# An antibody Fv against the type II restriction enzyme NspV

Target, NspV: TILTIEALRTEAAIFSAAESIHPEPLLYGVTDGKAVGTYIEQKFRLYLKEHYEFVQGNSASGIDFPGLLVDVKVTSIRQPQSSCPFKSARQKIFGLGYSLLIFVYDKIDNSTNRTATLNILHTIYVSAERTADFQMTRGIRNILANEGNKDDLIAFMSDRNLPVDEIEAGNVADEILRNPPMQGFLTISNALQWRLQYGRVIERAGQEDGILTVYRNNP

Starting Fv, with heavy (HC) and light (LC) chains each numbered sequentially: VH: QVQLVESGGGVVQPGRSLRLSCTASGFTFSDYAMHWVRQAPAKGLEWVAVIWYDGSNKYYADSVKGRFTFSRDNSQDTLYLQLNSLRPEDTAVYYCARHPLYSGYKYGAFDIWGQGTMVTVSS VL: AIRMTQSPSSFSASTGDRVTITCRASQDISSYVAWYQQKSGKAPKFLIYAASTLQSGVPSRFSGSGSGTDFTLTINSLQSEDFATYYCQQYYSTPYTFGQGTRVEIT

This is the structural model for those sequences.
Amino acid sequence: TILTIEALRTEAAIFSAAESIHPEPLLYGVTDGKAVGTYIEQKFRLYLKEHYEFVQGNSASGIDFPGLLVDVKVTSIRQPQSSCPFKSARQKIFGLGYSLLIFVYDKIDNSTNRTATLNILHTIYVSAERTADFQMTRGIRNILANEGNKDDLIAFMSDRNLPVDEIEAGNVADEILRNPPMQGFLTISNALQWRLQYGRVIERAGQEDGILTVYRNNP
Amino acid sequence: QVQLVESGGGVVQPGRSLRLSCTASGFTFSDYAMHWVRQAPAKGLEWVAVIWYDGSNKYYADSVKGRFTFSRDNSQDTLYLQLNSLRPEDTAVYYCARHPLYSGYKYGAFDIWGQGTMVTVSS
Amino acid sequence: AIRMTQSPSSFSASTGDRVTITCRASQDISSYVAWYQQKSGKAPKFLIYAASTLQSGVPSRFSGSGSGTDFTLTINSLQSEDFATYYCQQYYSTPYTFGQGTRVEIT
């Protein structure tokens, strides 16, 4: 069966429920969040491969499901963040260029049983147009709502330290005027790569168009 | 035709070393955690070790901890088990085994086994 | 480590017989039990996972049951190819452990 976004979301919910109760003895004592994330991403891909056909991600594509333009993120509820490669400053305004499927876990080790449980508390689908930065898009949308011009947009981008030169800033401002961005819901900060923070999408899941609750563990 | 083929077994004296290999074919090797399981002559099965799909994490049975080292080379689809300070009680057929595809409660059993390679430790 | 205690250690039977093998875990392991068949000189063959679910290609005369600490493998109407040694295995936590085996012999 060819994998669709609808099927991906349905299967992610089923996987999340099963993973929340399944013991993970191979994760016992593992403290590296990247290692936990990669482990669960592999399990999810294997889960899908049993019944679905899809193009798998590689280093050239940079995302897990390039045929669907979806990337999978696995993060701890205790610090719900991850990184992704910087491609363009425009991503803070217009979005990452792909959708996100986010598994938010709480990992509990049991030293008596020498096993772990990786409780998936939230699974959230964030459509591509909602993956832009919250503060950047809110400020831009305010400027547009108050009939601001290209110079106002350039000043705002400079004030917020958007990593663009003067020519790029002008080009981005022109693009904003032609195609106003939607409100983004990530927090995206500069580091060696983009640092994506998911607190707001966790809070707003199911309450905003394009930020869908796929699964929620309500004990 | 999913297949696992072990090699490197032999007869050695106590205190010596051997290196076992297991070559995989017919599946995407780098997607799977892999195991070694051994069986002493006329005895039952004993789990020995597991290695993560990328080799980054490993668990060992207490009976072999500190003496055996499990590794993998995903570019050659091969597992290695370095057996150091061998003892007569390490005498066994050594099997490599694959963690199955995830399907709920299936994860952690062994769906594919090799034919085994015999290690004999005697003077 | 979780001990898996299998009984009986051996069992004599004829074709057509119903064979029951039990396996007891030293603690609650939910349904994380697998069963394997091993013929002399061969590698183990995967039969059952999750205590009761048959692996693809396994004959329907095999069944498994149990949860918690007590588990059973049943062979309905034993066939000539079923004479072998059977092992239970827990996969709830490391170290993974096996029962000591049950040899099913022809009378």
């Amino acid at each position: 069966t060819i994998l669709t976004i609808e099927a991906l979301r349905t299967e992610a919910a089923i996987f999340s429920a099963a993973e929340s109760i399944h013991p993970e003895p191979l994760l016992y004592g593992v403290t590296d969040g990247k290692a936990v994330g990669t482990y669960i991403e592999q399990k999810f891909r294997l889960y899908l491969k049993e019944h679905y056909e899809f193009v798998q991600g590689n280093s050239a594509s940079g995302i897990d499901f390039p045929g669907l333009l979806v990337d999978v993120k696995v993060t701890s509820i205790r610090q719900p963040q991850s990184s992704c490669p910087f491609k363009s400053a425009r991503q803070k305004i217009f979005g990452l260029g792909y959708s996100l499927l986010i598994f938010v876990y709480d990992k509990i080790d049991n030293s008596t049983n020498r096993t772990a449980t990786l409780n998936i508390l939230h699974t959230i689908y964030v459509s591509a147009e909602r993956t832009a930065d919250f503060q950047m898009t809110r400020g831009i949308r305010n400027i547009l709502a108050n009939e601001g011009n290209k110079d106002d947009l350039i000043a705002f981008m400079s004030d917020r330290n958007l990593p663009v030169d003067e020519i790029e800033a002008g080009n981005v401002a022109d693009e904003i005027l032609r195609n106003p961005p939607m409100q983004g819901f990530l927090t995206i900060s500069n580091a060696l790569q983009w640092r994506l923070q998911y607190g707001r999408v966790i809070e707003r899941a199911g309450q905003e168009d394009g930020i869908l609750t796929v699964y929620r563990n309500n004990p | 035709q999913v297949q696992l083929v072990e090699s490197g077994g032999g007869v050695v004296q106590p205190g010596r070393s051997l290196r076992l290999s297991c070559t995989a074919s017919g599946f995407t090797f780098s997607d799977y955690a892999m195991h070694w399981v051994r069986q002493a002559p006329a005895k039952g099965l004993e789990w020995v070790a597991v290695i993560w799909y990328d080799g980054s994490n490993k668990y060992y049975a207490d009976s072999v901890k500190g003496r055996f080292t499990f590794s993998r080379d995903n570019s050659q689809d091969t597992l290695y088990l370095q057996l150091n300070s061998l003892r007569p009680e390490d005498t066994a057929v050594y099997y490599c085994a694959r963690h199955p595809l995830y399907s709920g409660y299936k994860y952690g059993a062994f769906d594919i086994w090799g034919q085994g390679t015999m290690v004999t430790v005697s003077s | 480590a979780i001990r898996m205690t299998q009984s009986p250690s051996s069992f004599s039977a004829s074709t057509g017989d119903r064979v029951t093998i039990t396996c007891r875990a030293s603690q609650d392991i939910s349904s994380y039990v697998a069963w394997y068949q091993q013929k002399s000189g061969k590698a183990p063959k995967f039969l059952i996972y999750a205590a009761s679910t048959l692996q693809s290609g396994v004959p329907s005369r095999f069944s498994g049951s149990g949860s918690g600490t007590d588990f059973t493998l049943t062979i309905n109407s034993l066939q000539s190819e079923d004479f072998a040694t059977y092992y239970c295995q827990q996969y709830y936590s490391t170290p993974y452990t096996f029962g000591q085996g049950t040899r099913v012999e022809i009378t």

Every structure here was predicted, and every binding outcome was inferred from those predictions rather than measured.

## The heavy-chain loops near target L26 and Y39

The first mutant combined HC L101M and HC Y105S, and predicted affinity stayed level. The longer methionine packed against target Y39 and L46, where leucine had only grazed L46. HC 105 made no stable contact in either form. The parent sequence, the best design so far, was retained.

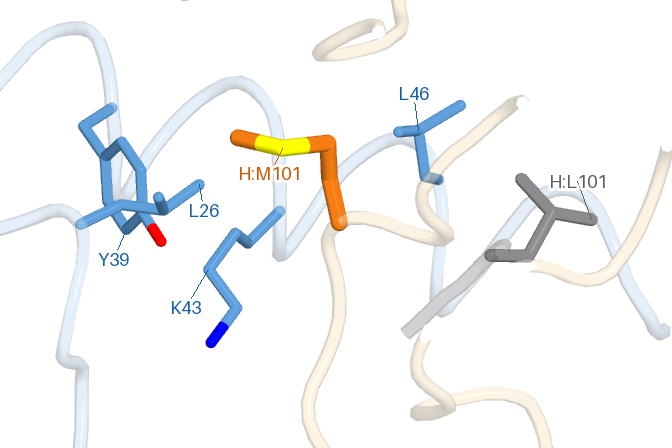
HC L101M near target L26, Y39, K43 and L46, with the old side chain gray, the new one orange and target residues blue. Dashes in these pictures mark polar contacts in a single prediction; the text counts only contacts that most of the models share.

HC A33Y, HC Y105S and HC G108D together had a neutral predicted effect. Tyrosine at HC 33 lay against target L26 and Y39, whereas alanine had scarcely reached L26. The new serine and aspartate only brushed the target, and HC Y107 lost its packing on target H22. None of the changes was kept.

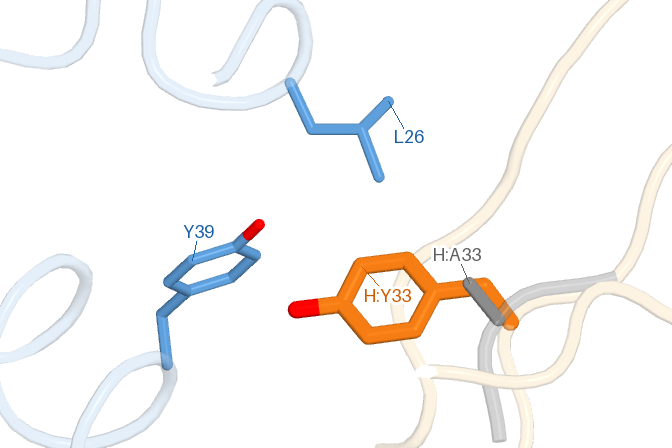
HC A33Y beside target L26 and Y39.

With HC W52F and HC Y105S, predicted affinity fell sharply. The tryptophan had hydrogen-bonded to the backbone of target L26 and packed against L26, L27, V30, A35 and Y39. The mutant could not be placed reliably on the target, so no new contacts were available to explain the fall. It was discarded.

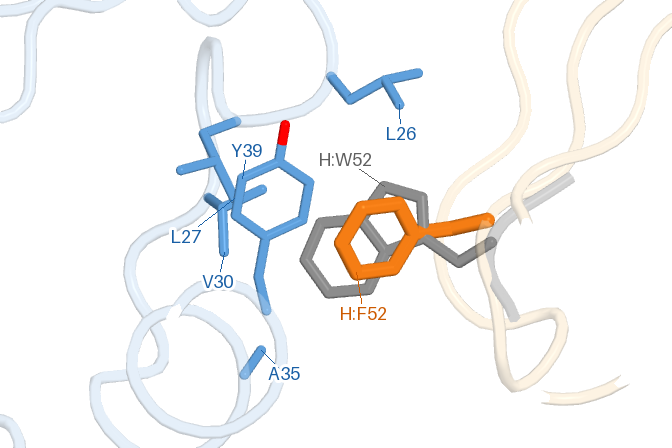
HC W52F with target L26, L27, V30, A35 and Y39.

HC W52L alone was predicted to bind about as well as the parent sequence, which stayed in place. Leucine preserved only the contact with target Y39, while new contacts to target L46, K49 and E50 appeared elsewhere and may have compensated. The indole and its hydrogen bond thus seemed dispensable, making their loss an insufficient explanation for the previous mutant.

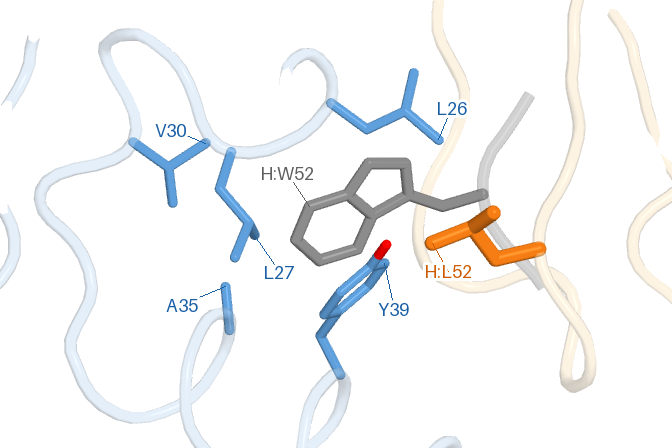
HC W52L with target L26, L27, V30, A35 and Y39.

## CDR-H3 and CDR-H1 around target H22 and Y39

Pairing HC Y105S with HC Y107W had a positive predicted effect, and both entered the parent sequence. HC Y107 had packed against target H22 and Y39 and hydrogen-bonded to the latter; tryptophan lay against H22 and P23. Its broad face plausibly suited those two rings, although the serine, which made no stable contact, could have contributed indirectly.

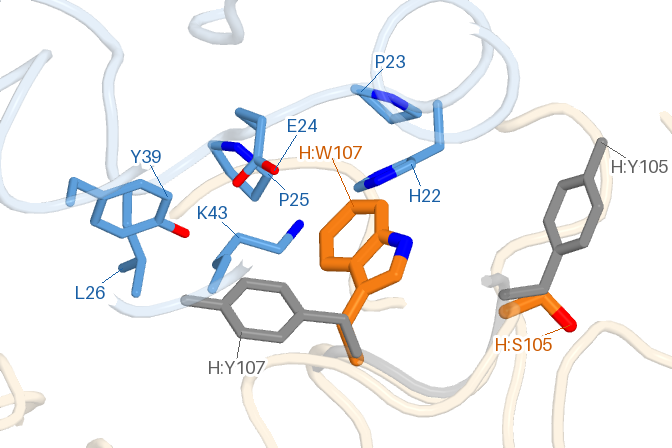
HC Y107W and HC Y105S near target H22, P23 and Y39.

The mutant carrying HC A33W and HC W107Y was predicted to bind worse, though with some doubt, and was set aside. HC W33 reached target L26, Y39 and Q42, far more than alanine had, and HC Y107 regained its bond to target Y39. However, HC Y53 lost its hydrogen bonds to the target backbone at T38 and Y39. Crowding at HC 33 and the smaller ring at HC 107 were both possible causes.

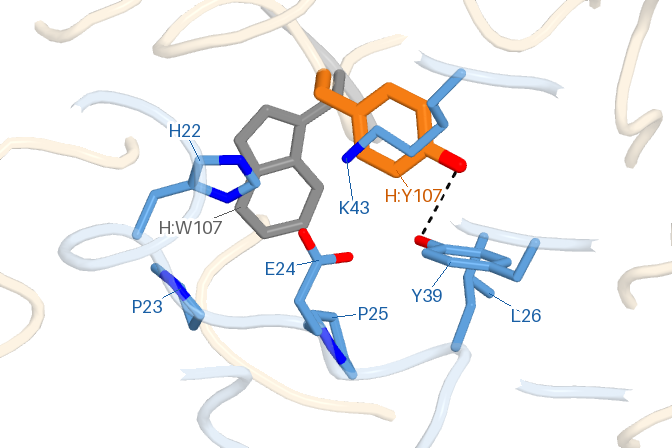
HC W107Y among target H22, P23, L26, Y39 and K43.

HC A33F and HC S103M came next, and predicted affinity rose. Phenylalanine packed against target L26 and Y39, a good chemical match for a nonpolar ring, while HC W107 gained packing and a hydrogen bond with Y39. Methionine made no lasting contact where serine had grazed target E50. Both changes were carried forward, but neither could take sole credit, particularly as other rings at HC 33 had reached the same patch without a predicted gain.

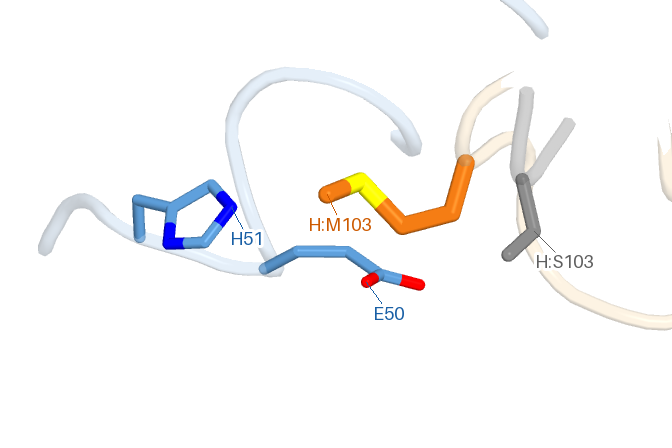
HC S103M near target E50 and H51.

When HC M103S and HC W107Y were made together, predicted affinity fell, and the parent sequence stood. Tryptophan had engaged target Y39, K43 and L46, whereas tyrosine packed only against H22. Serine added just a glancing contact with target Y47. The smaller footprint at HC 107 was a plausible cause, though the two changes were not separated.

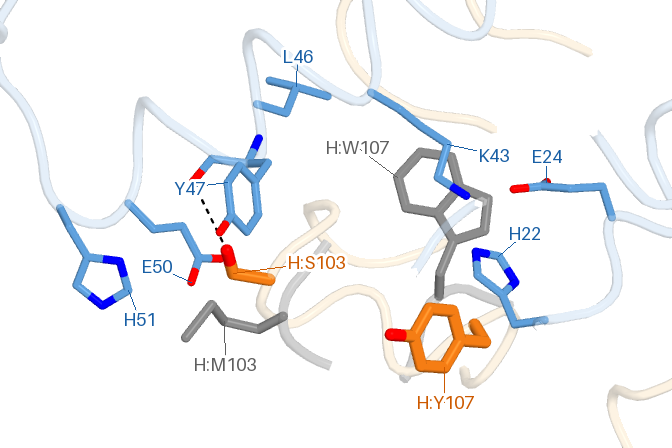
HC W107Y and HC M103S with target H22, K43, L46 and Y47.

## CDR-H3 near target E50, and the flanking loops

The predicted effect of HC Y53T, HC M103E and LC Y32L was strongly negative, and all were dropped. Threonine hydrogen-bonded to target Q42 but gave up tyrosine's packing on T38 and Q42. Leucine kept target P23 but lost both packing and a hydrogen bond with H22. Glutamate brought a negative charge close to target E50, so repulsion may have compounded the loss of two aromatic rings.

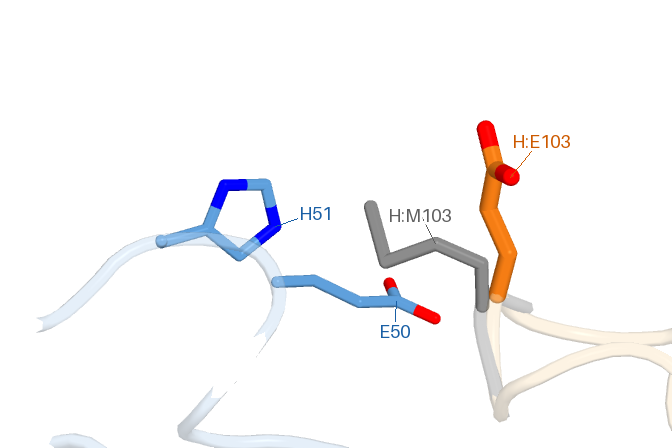
HC M103E near target E50 and H51.

HC N57I, HC Y102R and LC S30R left predicted affinity essentially unchanged and were not adopted. The original residues had made little or no contact. Now isoleucine packed against target V30, HC R102 formed a salt bridge with target E50, and LC R30 hydrogen-bonded to the backbone of target I21. Contacts lost by HC D31, HC W52 and HC Y53 may have offset these additions.

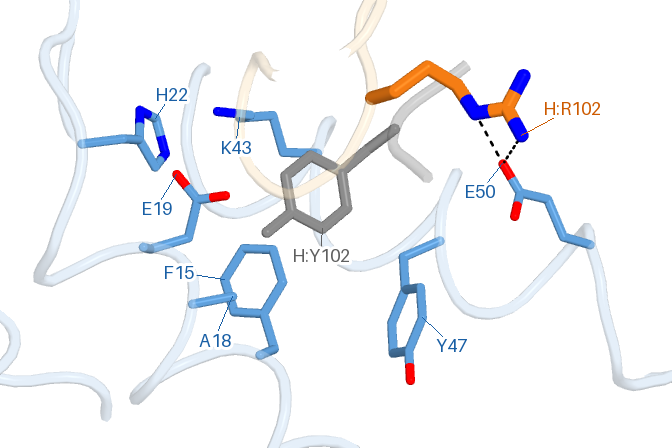
HC Y102R with target K43, Y47 and E50.

A mutant with HC F33A, HC M103T and HC W107Y was predicted to bind much worse and was rejected. Alanine surrendered the packing on target L26 and Y39, and threonine only skimmed target H22. Tyrosine kept the hydrogen bond to target Y39 but not tryptophan's packing on Y39 and L46. Removing nonpolar cover from Y39 at two positions may have accounted for the size of the fall.

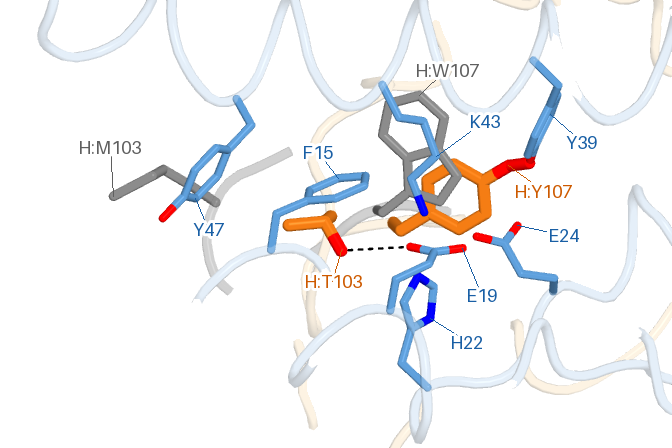
HC W107Y and HC M103T near target H22, Y39 and K43.

On its own, HC Y102R had a slightly positive predicted effect and joined the parent sequence. Tyrosine's marginal contact with target E50 became a salt bridge. HC Y53 gained hydrogen bonds to the target backbone, while HC W107 lost its hold on target Y39. That exchange, or the cost of stripping water from charged groups, might explain why the benefit was small here and absent in the earlier combination.

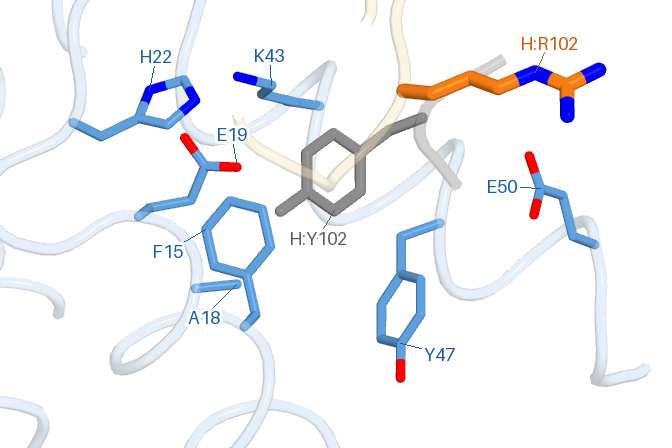
HC Y102R with target F15, E19, Y47 and E50.

## CDR-H2 and CDR-L3 along target P25 to V30

With HC N57I, LC T94V and LC Y96F, the Fv was predicted to bind better, and all three were kept. Isoleucine settled against target V30, which asparagine had only brushed. LC V94 lightly touched target P25, L26 and R114, without threonine's backbone hydrogen bond to R114, and LC F96 preserved the packing on target P25. Each change removed a polar group near nonpolar target side chains, which may have favored burial, but none was tested alone.

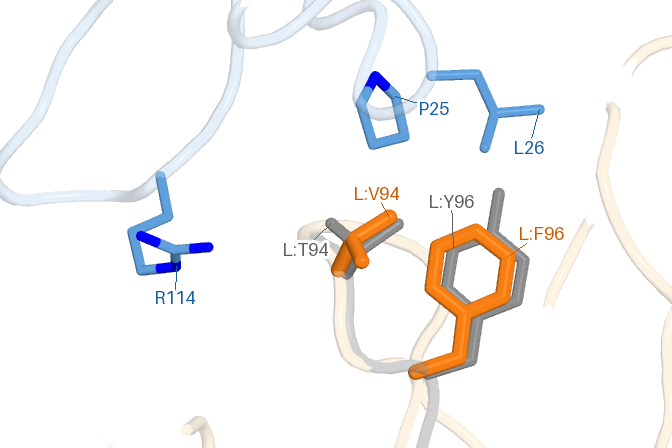
LC T94V and LC Y96F beside target P25, L26 and R114.

After HC I57W, predicted affinity fell, so isoleucine remained. Tryptophan retained the contact with target V30 and added G29, but LC Y32 lost its hydrogen bond to the backbone of target P23. The local contacts did not explain the fall; the bulkier ring may have shifted the Fv as a whole.

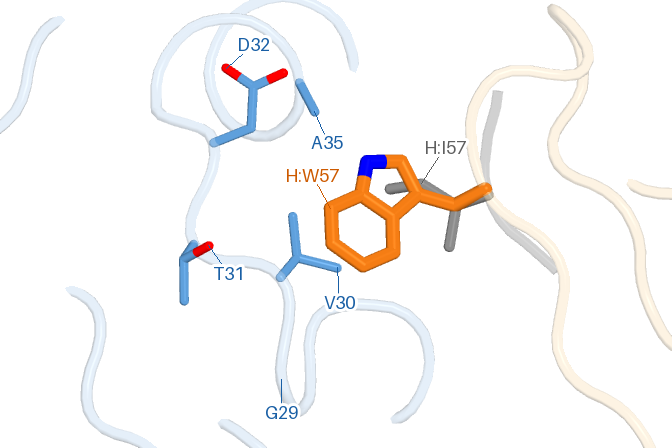
HC I57W near target G29, V30 and A35.

## The interface as a whole

The best design carried HC A33F, N57I, Y102R, S103M, Y105S and Y107W, together with LC T94V and Y96F. It was predicted to bind far better than the starting Fv, with a confidently modelled interface.

Its sequence was: VH: QVQLVESGGGVVQPGRSLRLSCTASGFTFSDYFMHWVRQAPAKGLEWVAVIWYDGSIKYYADSVKGRFTFSRDNSQDTLYLQLNSLRPEDTAVYYCARHPLRMGSKWGAFDIWGQGTMVTVSS VL: AIRMTQSPSSFSASTGDRVTITCRASQDISSYVAWYQQKSGKAPKFLIYAASTLQSGVPSRFSGSGSGTDFTLTINSLQSEDFATYYCQQYYSVPFTFGQGTRVEIT

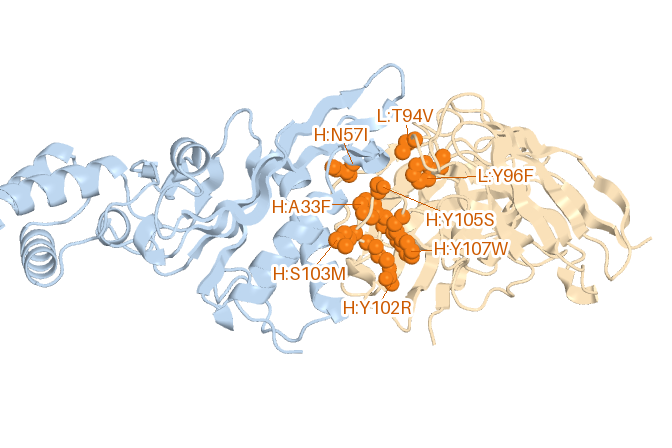
The final complex, with the target pale blue, the binder pale orange and side chains that differ from the start as orange spheres.

The predictions favored nonpolar cover over target P25, L26, V30 and Y39, supplied by phenylalanines at HC 33 and LC 96, isoleucine at HC 57, leucine at HC 101 and tryptophan at HC 52, where leucine was also tolerated. Tyrosines at HC 53, HC 59, LC 32 and LC 92 combined packing with hydrogen bonds. Complementary charges paired HC D31 with target K49 and HC R102 with target E50.

They also favored designs with methionine at HC 103, which in the final model lay against target F15, A18, E19 and Y47, and tryptophan at HC 107, although the final contacts did not explain that preference. Neither position was changed in isolation.

The predictions argued against tryptophan at HC 57 and, on the evidence of combined changes only, against an acid at HC 103, phenylalanine at HC 52, tyrosine in place of HC W107, and removal of the rings at HC 33, HC 53 or LC 32.